Side-chain requirements of a minibinder against a bacterial ribonuclease P protein

The target is the protein component of bacterial ribonuclease P, with the sequence: MFVSLRSPADFLAVYRTGTRSRKGGLLVIQAKRDDGIPRLGFVAGKKVGNAVQRNRAKRRMREAARRVDLPSGFDIVLVATAEVNDAAFPTLVDWLSDLLEANRMKIEGKRS

The starting design is a helical minibinder of 94 residues: DFESIEDFIEYLDMVKDLYLDKFIERYEKYKKGLSPSESLKKAKEETKEELKEISEILEKAKKFSKDTDQSYEEMIEAILDDLEKELRKYLKEQ

Here is the predicted structure of the unmutated complex.
């Protein structure tokens, strides 16, 4: 369960201060917040494609986020490249799950 | 802070993407009641005010540029010029 990040300033704050990991066509950045359900932002820039392709990437990332356990108390930004639209949906879910675990390990001081 | 020029370039790309979406929203809102020229002007002014919120980050970015005389206002105007160009492409794709 999550709510949306709303403003560019909130997205940029996560990018500036967050812990990040990359896998496949996906970048996941997360920053600690005080409390509450996670807030998610989805970014698909011009390297993803035209407006239709960008909207598709955001939709696919949002659906993938519904399929994984999201850490409470974080703001989380997902950033796509074109590969997000090329990947099978289960692959996208696996990327997201792996990246959240990688970030968790970095935050807790563990490495795999 | 940024670890490399590549990190900074990626950050700028994200800034432009996020503010392009916002710029388009503002333009479409104003177009309902104003001429295209006036709508563009108002959308641009509002977007410019928000971009000032990242001025400190833009100042830190000067370490990746050999042009240390450029003010943050000039950087913001360059970003706005890029956004206007992208808006015009977006409108043609409609």
């Amino acid at each position: 369960m999550f709510v949306s990040l709303r403003s560019p300033a909130d997205f940029l704050a996560v990018y500036r201060t967050g812990t990040r990991s990359r896998k496949g066509g996906l970048l996941v950045i997360q920053a600690k917040r005080d409390d509450g359900i996670p807030r998610l932002g989805f970014v698909a820039g011009k390297k993803v494609g035209n407006a239709v392709q960008r909207n598709r990437a955001k939709r696919r990332m949002r659906e993938a986020a519904r399929r994984v356990d999201l850490p409470s108390g974080f703001d989380i930004v997902l950033v796509a490249t074109a590969e997000v639209n090329d990947a099978a949906f289960p692959t996208l879910v696996d990327w997201l799950s792996d990246l959240l675990e990688a970030n968790r390990m970095k935050i807790e001081g563990k490495r795999s | 802070d940024f670890e490399s020029i590549e990190d900074f370039i990626e950050y700028l790309d994200m800034v432009k993407d996020l503010y392009l979406d916002k710029f388009i929203e503002r333009y479409e809102k104003y177009k309902k009641g104003l001429s295209p020229s006036e709508s563009l002007k108002k959308a641009k002014e509002e977007t410019k005010e928000e971009l000032k919120e990242i001025s400190e980050i833009l100042e830190k970015a000067k370490k990746f540029s050999k042009d240390t005389d450029q003010s943050y206002e000039e950087m913001i105007e360059a970003i706005l010029d890029d956004l206007e160009k992208e808006l015009r492409k977006y409108l043609k794709e409609q």

The site under study includes a helical stretch of the target bearing Pro8, Ala9, Phe11, Leu12, Tyr15 and Arg16, together with the strand residues Phe42, Val43, Val77 and Val79. It continues past Gly45 and Lys46 to Asn50, Ala51, Val52, Arg54, Asn55 and Lys58, and so combines nonpolar side chains with several basic ones. Every structure described here, and every gain, loss or absence of effect, is estimated by computation rather than measured.

Each step introduces one or more binder mutations into the template, meaning the best design so far, and is judged against it. The first template is the starting design, which the modelling cannot place on the target with confidence.

The first step combines p.Phe2Met, p.Asp7Lys, p.Tyr19Val and p.Glu93Asp, and the variant is inferior by the score. These mutations remove two aromatic rings, reverse a charge in the first helix and shorten an acid in the third. Neither design has a reliable pose, so contacts cannot explain the decline, and the template stays as it is.

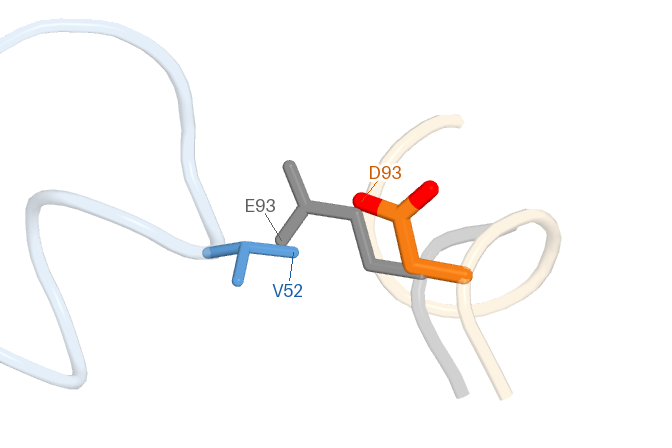
The p.Glu93Asp mutation near target Val52, with the old binder laid onto the new pose; in close-ups the old side chain is gray, the new one orange and target residues blue. These views use one predicted model apiece and draw its polar contacts as dashes; the text counts only contacts that most of the models share.

With p.Val15Leu and p.Tyr90Lys, the design is predicted to bind more weakly. An aliphatic residue in the first helix grows, and a ring in the third gives way to a positive charge. The placement is still uncertain, which leaves the cause open, and both mutations are dropped.

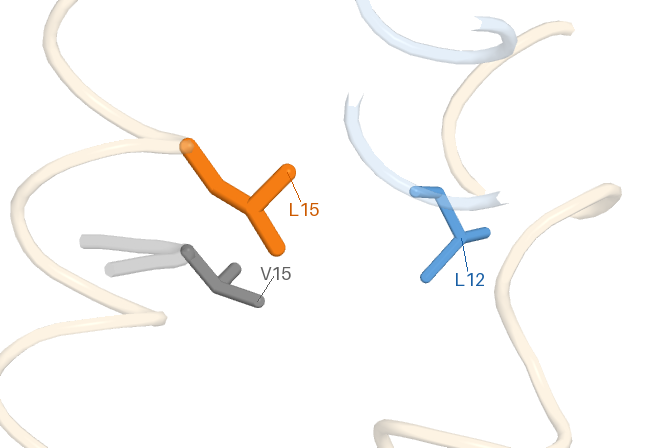
The p.Val15Leu mutation beside target Leu12.

The next step introduces p.Asp7Glu, p.Tyr11His, p.Tyr19Ile and p.Ile57Val, and the result is inferior by the score. Three of the side chains become smaller while the acid lengthens. Again there is no dependable interface to interpret, and the starting design remains the template.

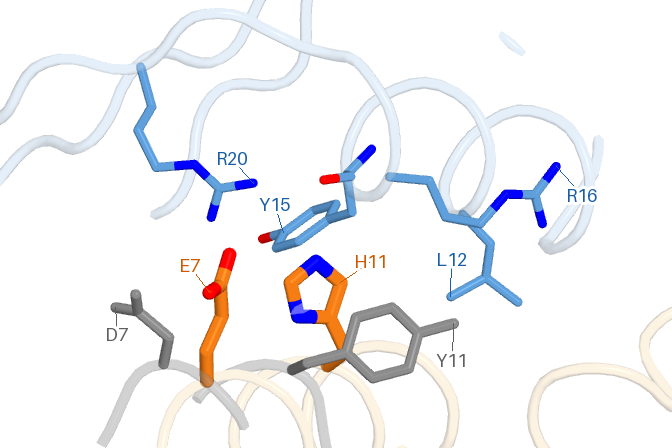
The p.Tyr11His and p.Asp7Glu mutations with target Leu12, Tyr15, Arg16 and Arg20.

The pair p.Asp1Gly and p.Asp82Tyr gives a design that is predicted to bind far more tightly. A defined pose now appears, although the new residues contribute little contact: Gly1 only grazes target Arg16, and Tyr82, in the third helix, only brushes target Lys46. Such marginal contacts do not account for so large a gain, and the two effects cannot be separated. This variant becomes the template.

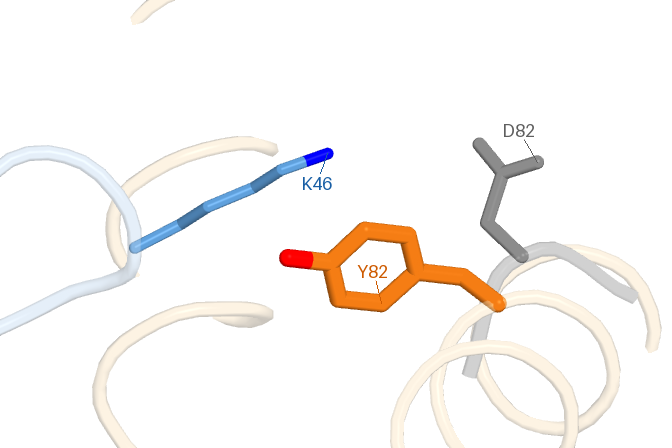
The p.Asp82Tyr mutation beside target Lys46.

Made alone, p.Met14Phe is superior by the score. Methionine at this position in the first helix lies against target Leu12, Tyr15 and Val43. Phenylalanine keeps those partners and also reaches target Phe11, Val77 and Val79, which suggests that the broad, rigid ring fills a hydrophobic pocket between helix and strands more completely. Elsewhere, binder Leu18 gains contact with target Pro8 and binder Ile57 with target Arg16, while binder Val15 loses target Leu12. Phe14 is carried forward.

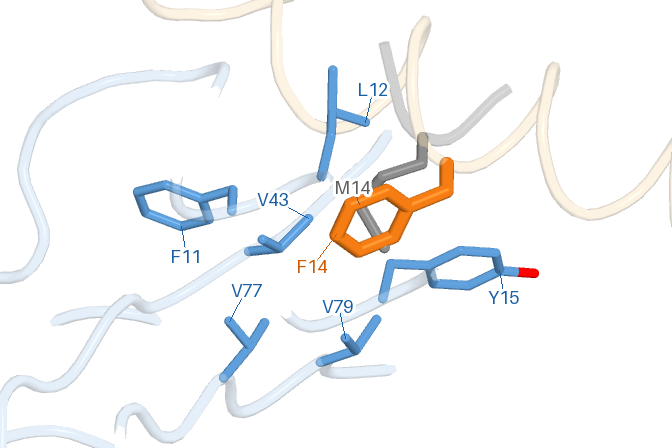
The p.Met14Phe mutation among target Phe11, Leu12, Tyr15, Val43, Val77 and Val79.

When p.Leu20Gln and p.Ile54Gln are introduced together, the design is predicted to bind much more weakly. In the template, Leu20 of the first helix rests against target Arg54, and Ile54 of the second against target Leu12. Neither glutamine holds a stable contact, and the binder adopts a different pose. Polar amides probably substitute poorly for this nonpolar packing, although either mutation could be responsible. The template is retained.

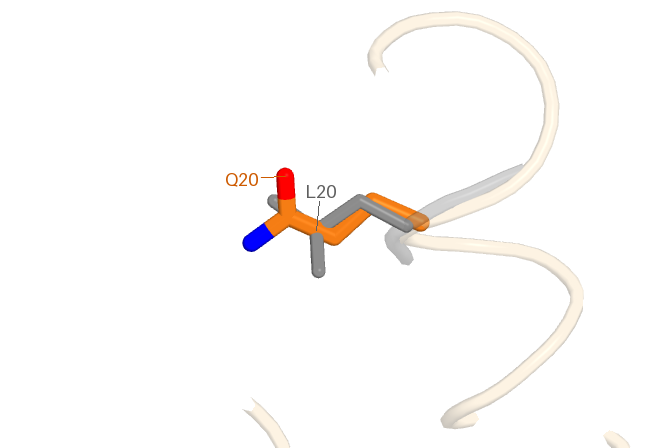
The p.Leu20Gln mutation, with the old binder laid onto the new pose and no target residue near enough to draw.

The combination of p.Phe14His and p.Lys89Ile is far inferior by the score. The binder can no longer be placed with confidence. Removing Lys89 takes a positive charge away from target Lys46, which in principle should relieve repulsion. The likelier culprit is therefore histidine, a smaller and more polar ring than the phenylalanine that fills the pocket, but this step does not isolate it. Neither mutation is kept.

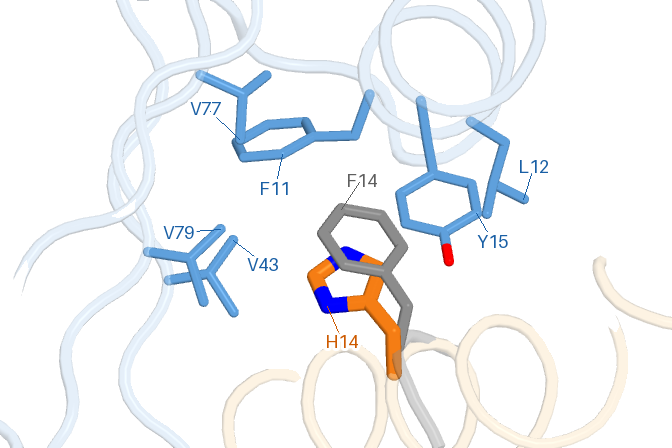
The p.Phe14His mutation with target Phe11, Leu12, Tyr15, Val43, Val77 and Val79, the variant being laid onto the template's pose.

A variant carrying p.Tyr11Pro, p.Phe14Leu, p.Leu20Ala and p.Glu50Asn is predicted to bind far more weakly. Leu14 reaches only target Leu12, Tyr15 and Val43, as methionine did. Binder Tyr11 had packed against target Leu12 and Tyr15, whereas proline, which also tends to disrupt helices, makes no lasting contact. Ala20 loses target Arg54, and Asn50 loses a faint contact with target Pro8.

The pose shifts as well, bringing binder Ile5 onto target Tyr15 and Leu27, and binder Phe8 onto target Arg22. Binder Asp17 leaves target Gly45, and binder Asp21 loses its salt bridges to target Arg54 and Lys58. The new packing apparently does not compensate, and the variant is discarded.

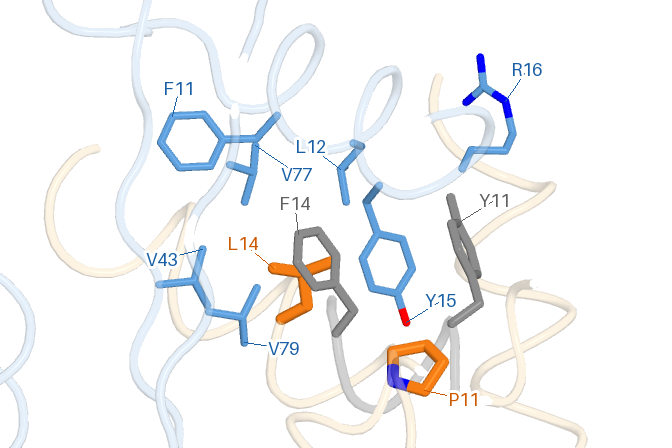
The p.Phe14Leu and p.Tyr11Pro mutations with target Phe11, Leu12, Tyr15, Arg16, Val43, Val77 and Val79.

The step comprising p.Phe14Gly, p.Leu18Ile, p.Lys22His and p.Ile57Val is much inferior by the score. No trustworthy pose survives. Glycine leaves nothing to occupy the pocket and favors helices poorly, which may be explanation enough. However, the other mutations also alter interface residues: Leu18 had covered target Pro8, Phe11 and Leu12, Lys22 had met target Pro8, and Ile57 target Arg16. The template is unchanged.

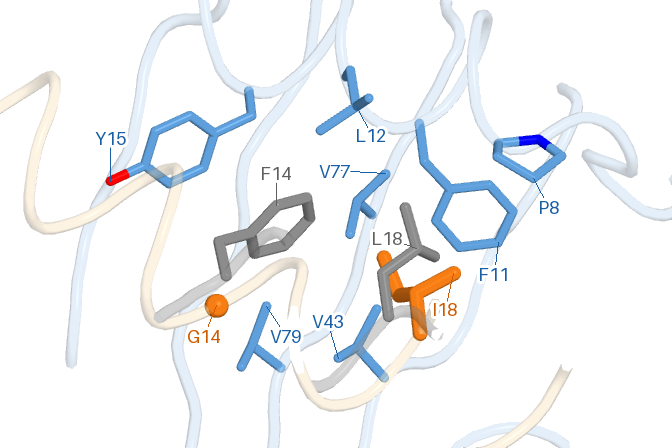
The p.Phe14Gly and p.Leu18Ile mutations, laid onto the template's pose, with target Pro8, Phe11, Leu12, Tyr15, Val43, Val77 and Val79.

With p.Phe2Met and p.Glu86Gln, predicted binding is essentially unchanged. Met2 lightly touches target Tyr15, where the phenylalanine had no stable partner. Gln86 gives up the glutamate's packing and salt bridge with target Lys46, staying only just in contact, and binder Ile57 loses target Arg16. That salt bridge thus seems dispensable, unless the other mutation offsets its loss. The variant does not replace the template.

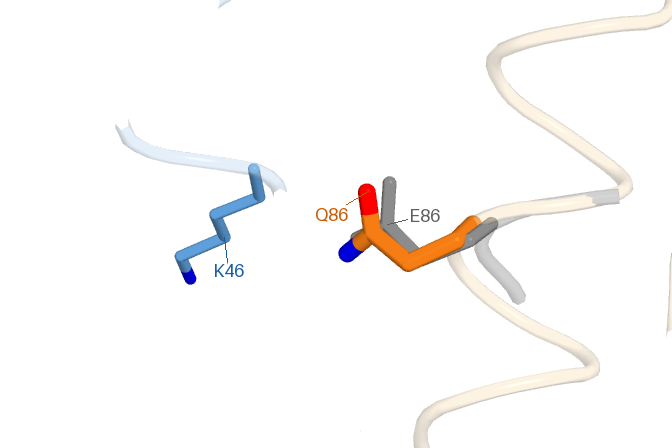
The p.Glu86Gln mutation beside target Lys46.

The single mutation p.Phe14Ile yields a design that is predicted to bind much more weakly. The pose becomes unreliable, and here the loss can be assigned to position 14. Hydrophobicity alone appears insufficient: isoleucine is short and branches close to the backbone, so it presumably cannot enter the pocket as the ring, or even the flexible methionine, does. Phe14 stays.

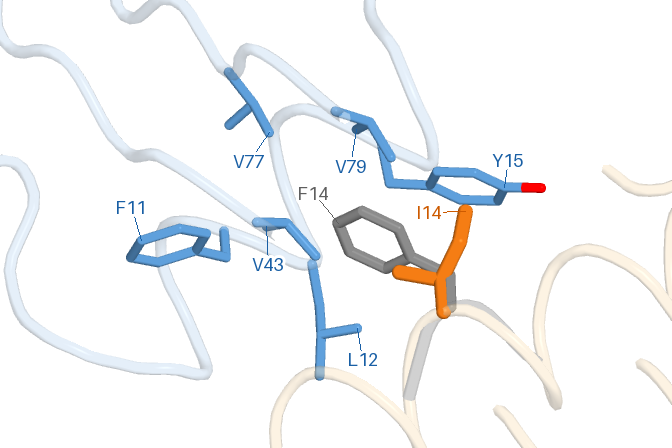
The p.Phe14Ile mutation on the template's pose, with target Phe11, Leu12, Tyr15, Val43, Val77 and Val79.

Also tested alone, p.Asp21Ile is far inferior by the score. In the template, this aspartate of the first helix forms salt bridges with target Arg54 and Lys58. Isoleucine can pair with neither, and the binder loses its defined placement. The acid probably helps to fix the helix against this basic patch, and it is retained.

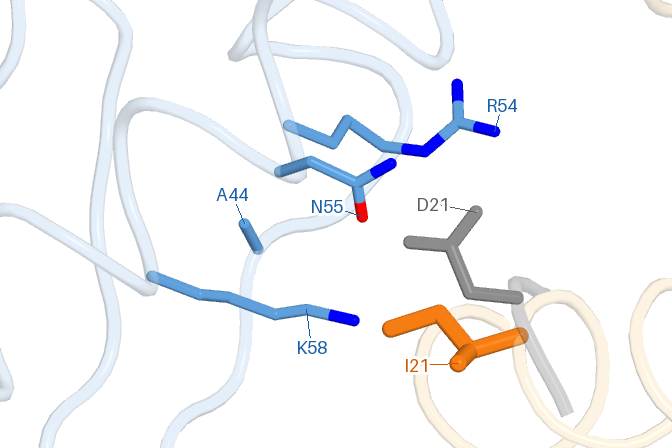
The p.Asp21Ile mutation on the template's pose, with target Ala44, Arg54, Asn55 and Lys58.

Together, p.Leu18Val, p.Glu50Gln and p.Lys62Arg give a design that is predicted to bind more tightly. The smaller Val18 keeps leucine's contacts with target Pro8, Phe11 and Leu12. Gln50 packs against target Pro8, which the glutamate scarcely reached, while position 62 has no stable target contact before or after. Binder Val15 regains target Leu12, binder Asp17 meets target Val43, and binder Tyr90 forms a hydrogen bond to target Asn55.

Against this, binder Leu20 and Asp21 both lose target Arg54, and binder Ile54 loses target Leu12. The gain may reflect a closer seating of the first helix, or a neutral amide suiting the proline better than a charge. All three mutations enter the template without individual credit.

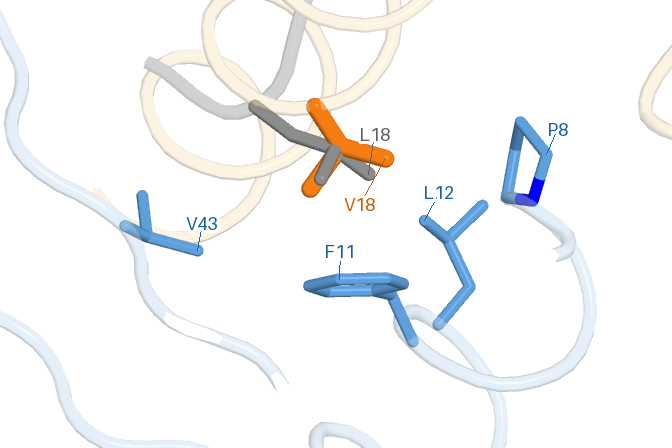
The p.Leu18Val mutation with target Pro8, Phe11, Leu12 and Val43.

The set p.Val15Ala, p.Tyr19Phe, p.Lys22Tyr and p.Ile57Asp is superior by the score. Ala15 still meets target Leu12. Phe19 keeps target Pro8 but loses Leu12, and Tyr22 takes over the lysine's contact with Pro8, offering the kind of aromatic face that prolines often favor. In the second helix, Ile57 had by now only a slight contact with target Leu12, whereas Asp57 forms a salt bridge with target Arg16.

Binder Tyr11 also gains a hydrogen bond to that arginine, and binder Ile54 returns to target Leu12. Lost are the contacts of binder Asp17 with target Val43 and binder Val18 with target Leu12, and a hydrogen bond from binder Gln94 to target Asn55. Better pairing of target Arg16 is a plausible but unisolated source of the gain. The variant becomes the template.

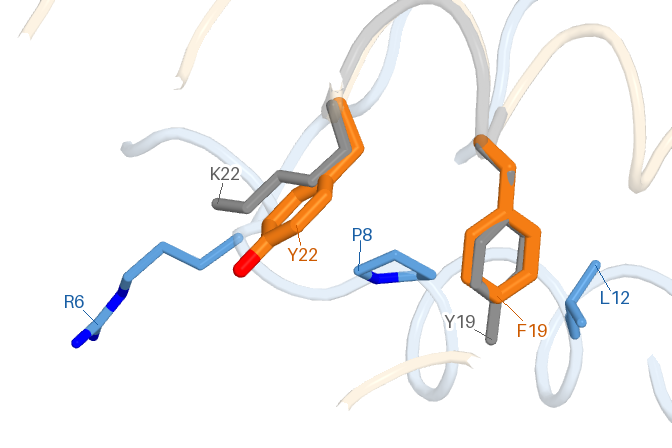
The p.Tyr19Phe and p.Lys22Tyr mutations with target Arg6, Pro8 and Leu12.

On its own, p.Ala15Glu is predicted to make the design bind far more weakly. Glutamate still packs against target Leu12, and binder Ile54 gains target Ala9, but the hydrogen bond from binder Tyr11 to target Arg16 disappears. The contacts change little for so large a decline. A likely cost is that of holding a carboxylate against a nonpolar surface, where alanine and valine are both accommodated. Ala15 is kept.

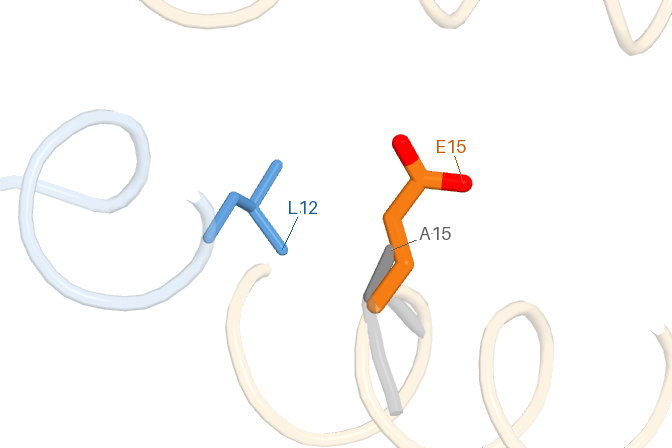
The p.Ala15Glu mutation beside target Leu12.

The pairing of p.Lys16Glu with p.Asp17Leu is inferior by the score. Glu16 replaces a like-charge encounter with target Lys46 by a salt bridge, and Leu17 extends the aspartate's contact with target Gly45 to include Val43 and Lys46. Binder Phe19 regains target Leu12, while binder Glu93 loses target Ala51. These mostly favorable-looking changes do not explain the outcome, a reminder that added contacts need not improve a design. Both mutations are left out.

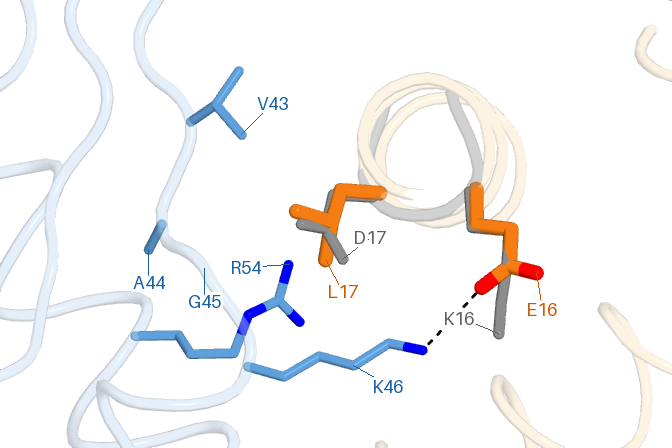
The p.Asp17Leu and p.Lys16Glu mutations with target Val43, Ala44, Gly45, Lys46 and Arg54.

The best design overall is therefore the template that carries p.Asp1Gly, p.Met14Phe, p.Val15Ala, p.Leu18Val, p.Tyr19Phe, p.Lys22Tyr, p.Glu50Gln, p.Ile57Asp, p.Lys62Arg and p.Asp82Tyr. It is far superior to the starting design by the score, and its interface is modelled with confidence. Its sequence is: GFESIEDFIEYLDFAKDVFLDYFIERYEKYKKGLSPSESLKKAKEETKEQLKEISEDLEKARKFSKDTDQSYEEMIEAILDYLEKELRKYLKEQ

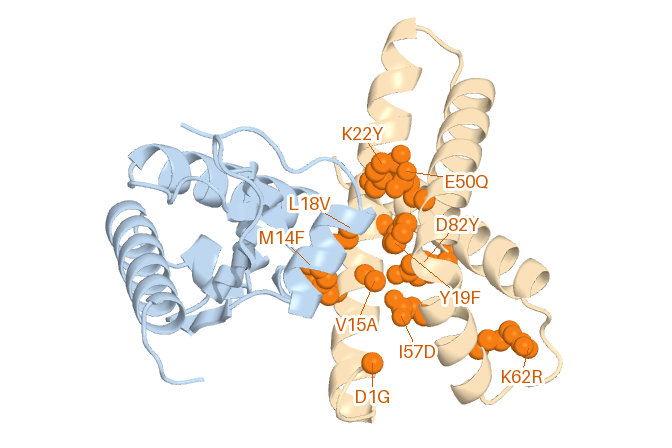
The whole final complex, with the target in pale blue, the binder in pale orange and side chains that differ from the start as orange spheres.

The predictions favor a binder whose first helix carries most of the interface. Single mutations give the firmest support to three features: phenylalanine at position 14, in the pocket formed by target Phe11, Leu12, Tyr15, Val43, Val77 and Val79; a small nonpolar residue at position 15, against target Leu12; and aspartate at position 21, paired with target Lys58.

With less direct evidence, they favor Val18, Phe19, Tyr22 and Gln50 around target Pro8, Ile54 against target Leu12, and Tyr11 and Asp57 as polar partners of target Arg16. From the third helix, Tyr90 hydrogen-bonds to target Asn55 and Glu93 to the backbone of target Ala51. The changes to avoid are smaller, branched or polar replacements for Phe14, an acid at position 15, and a hydrophobic residue in place of Asp21. Salt bridges to target Lys46 show no clear predicted benefit in the combinations tried.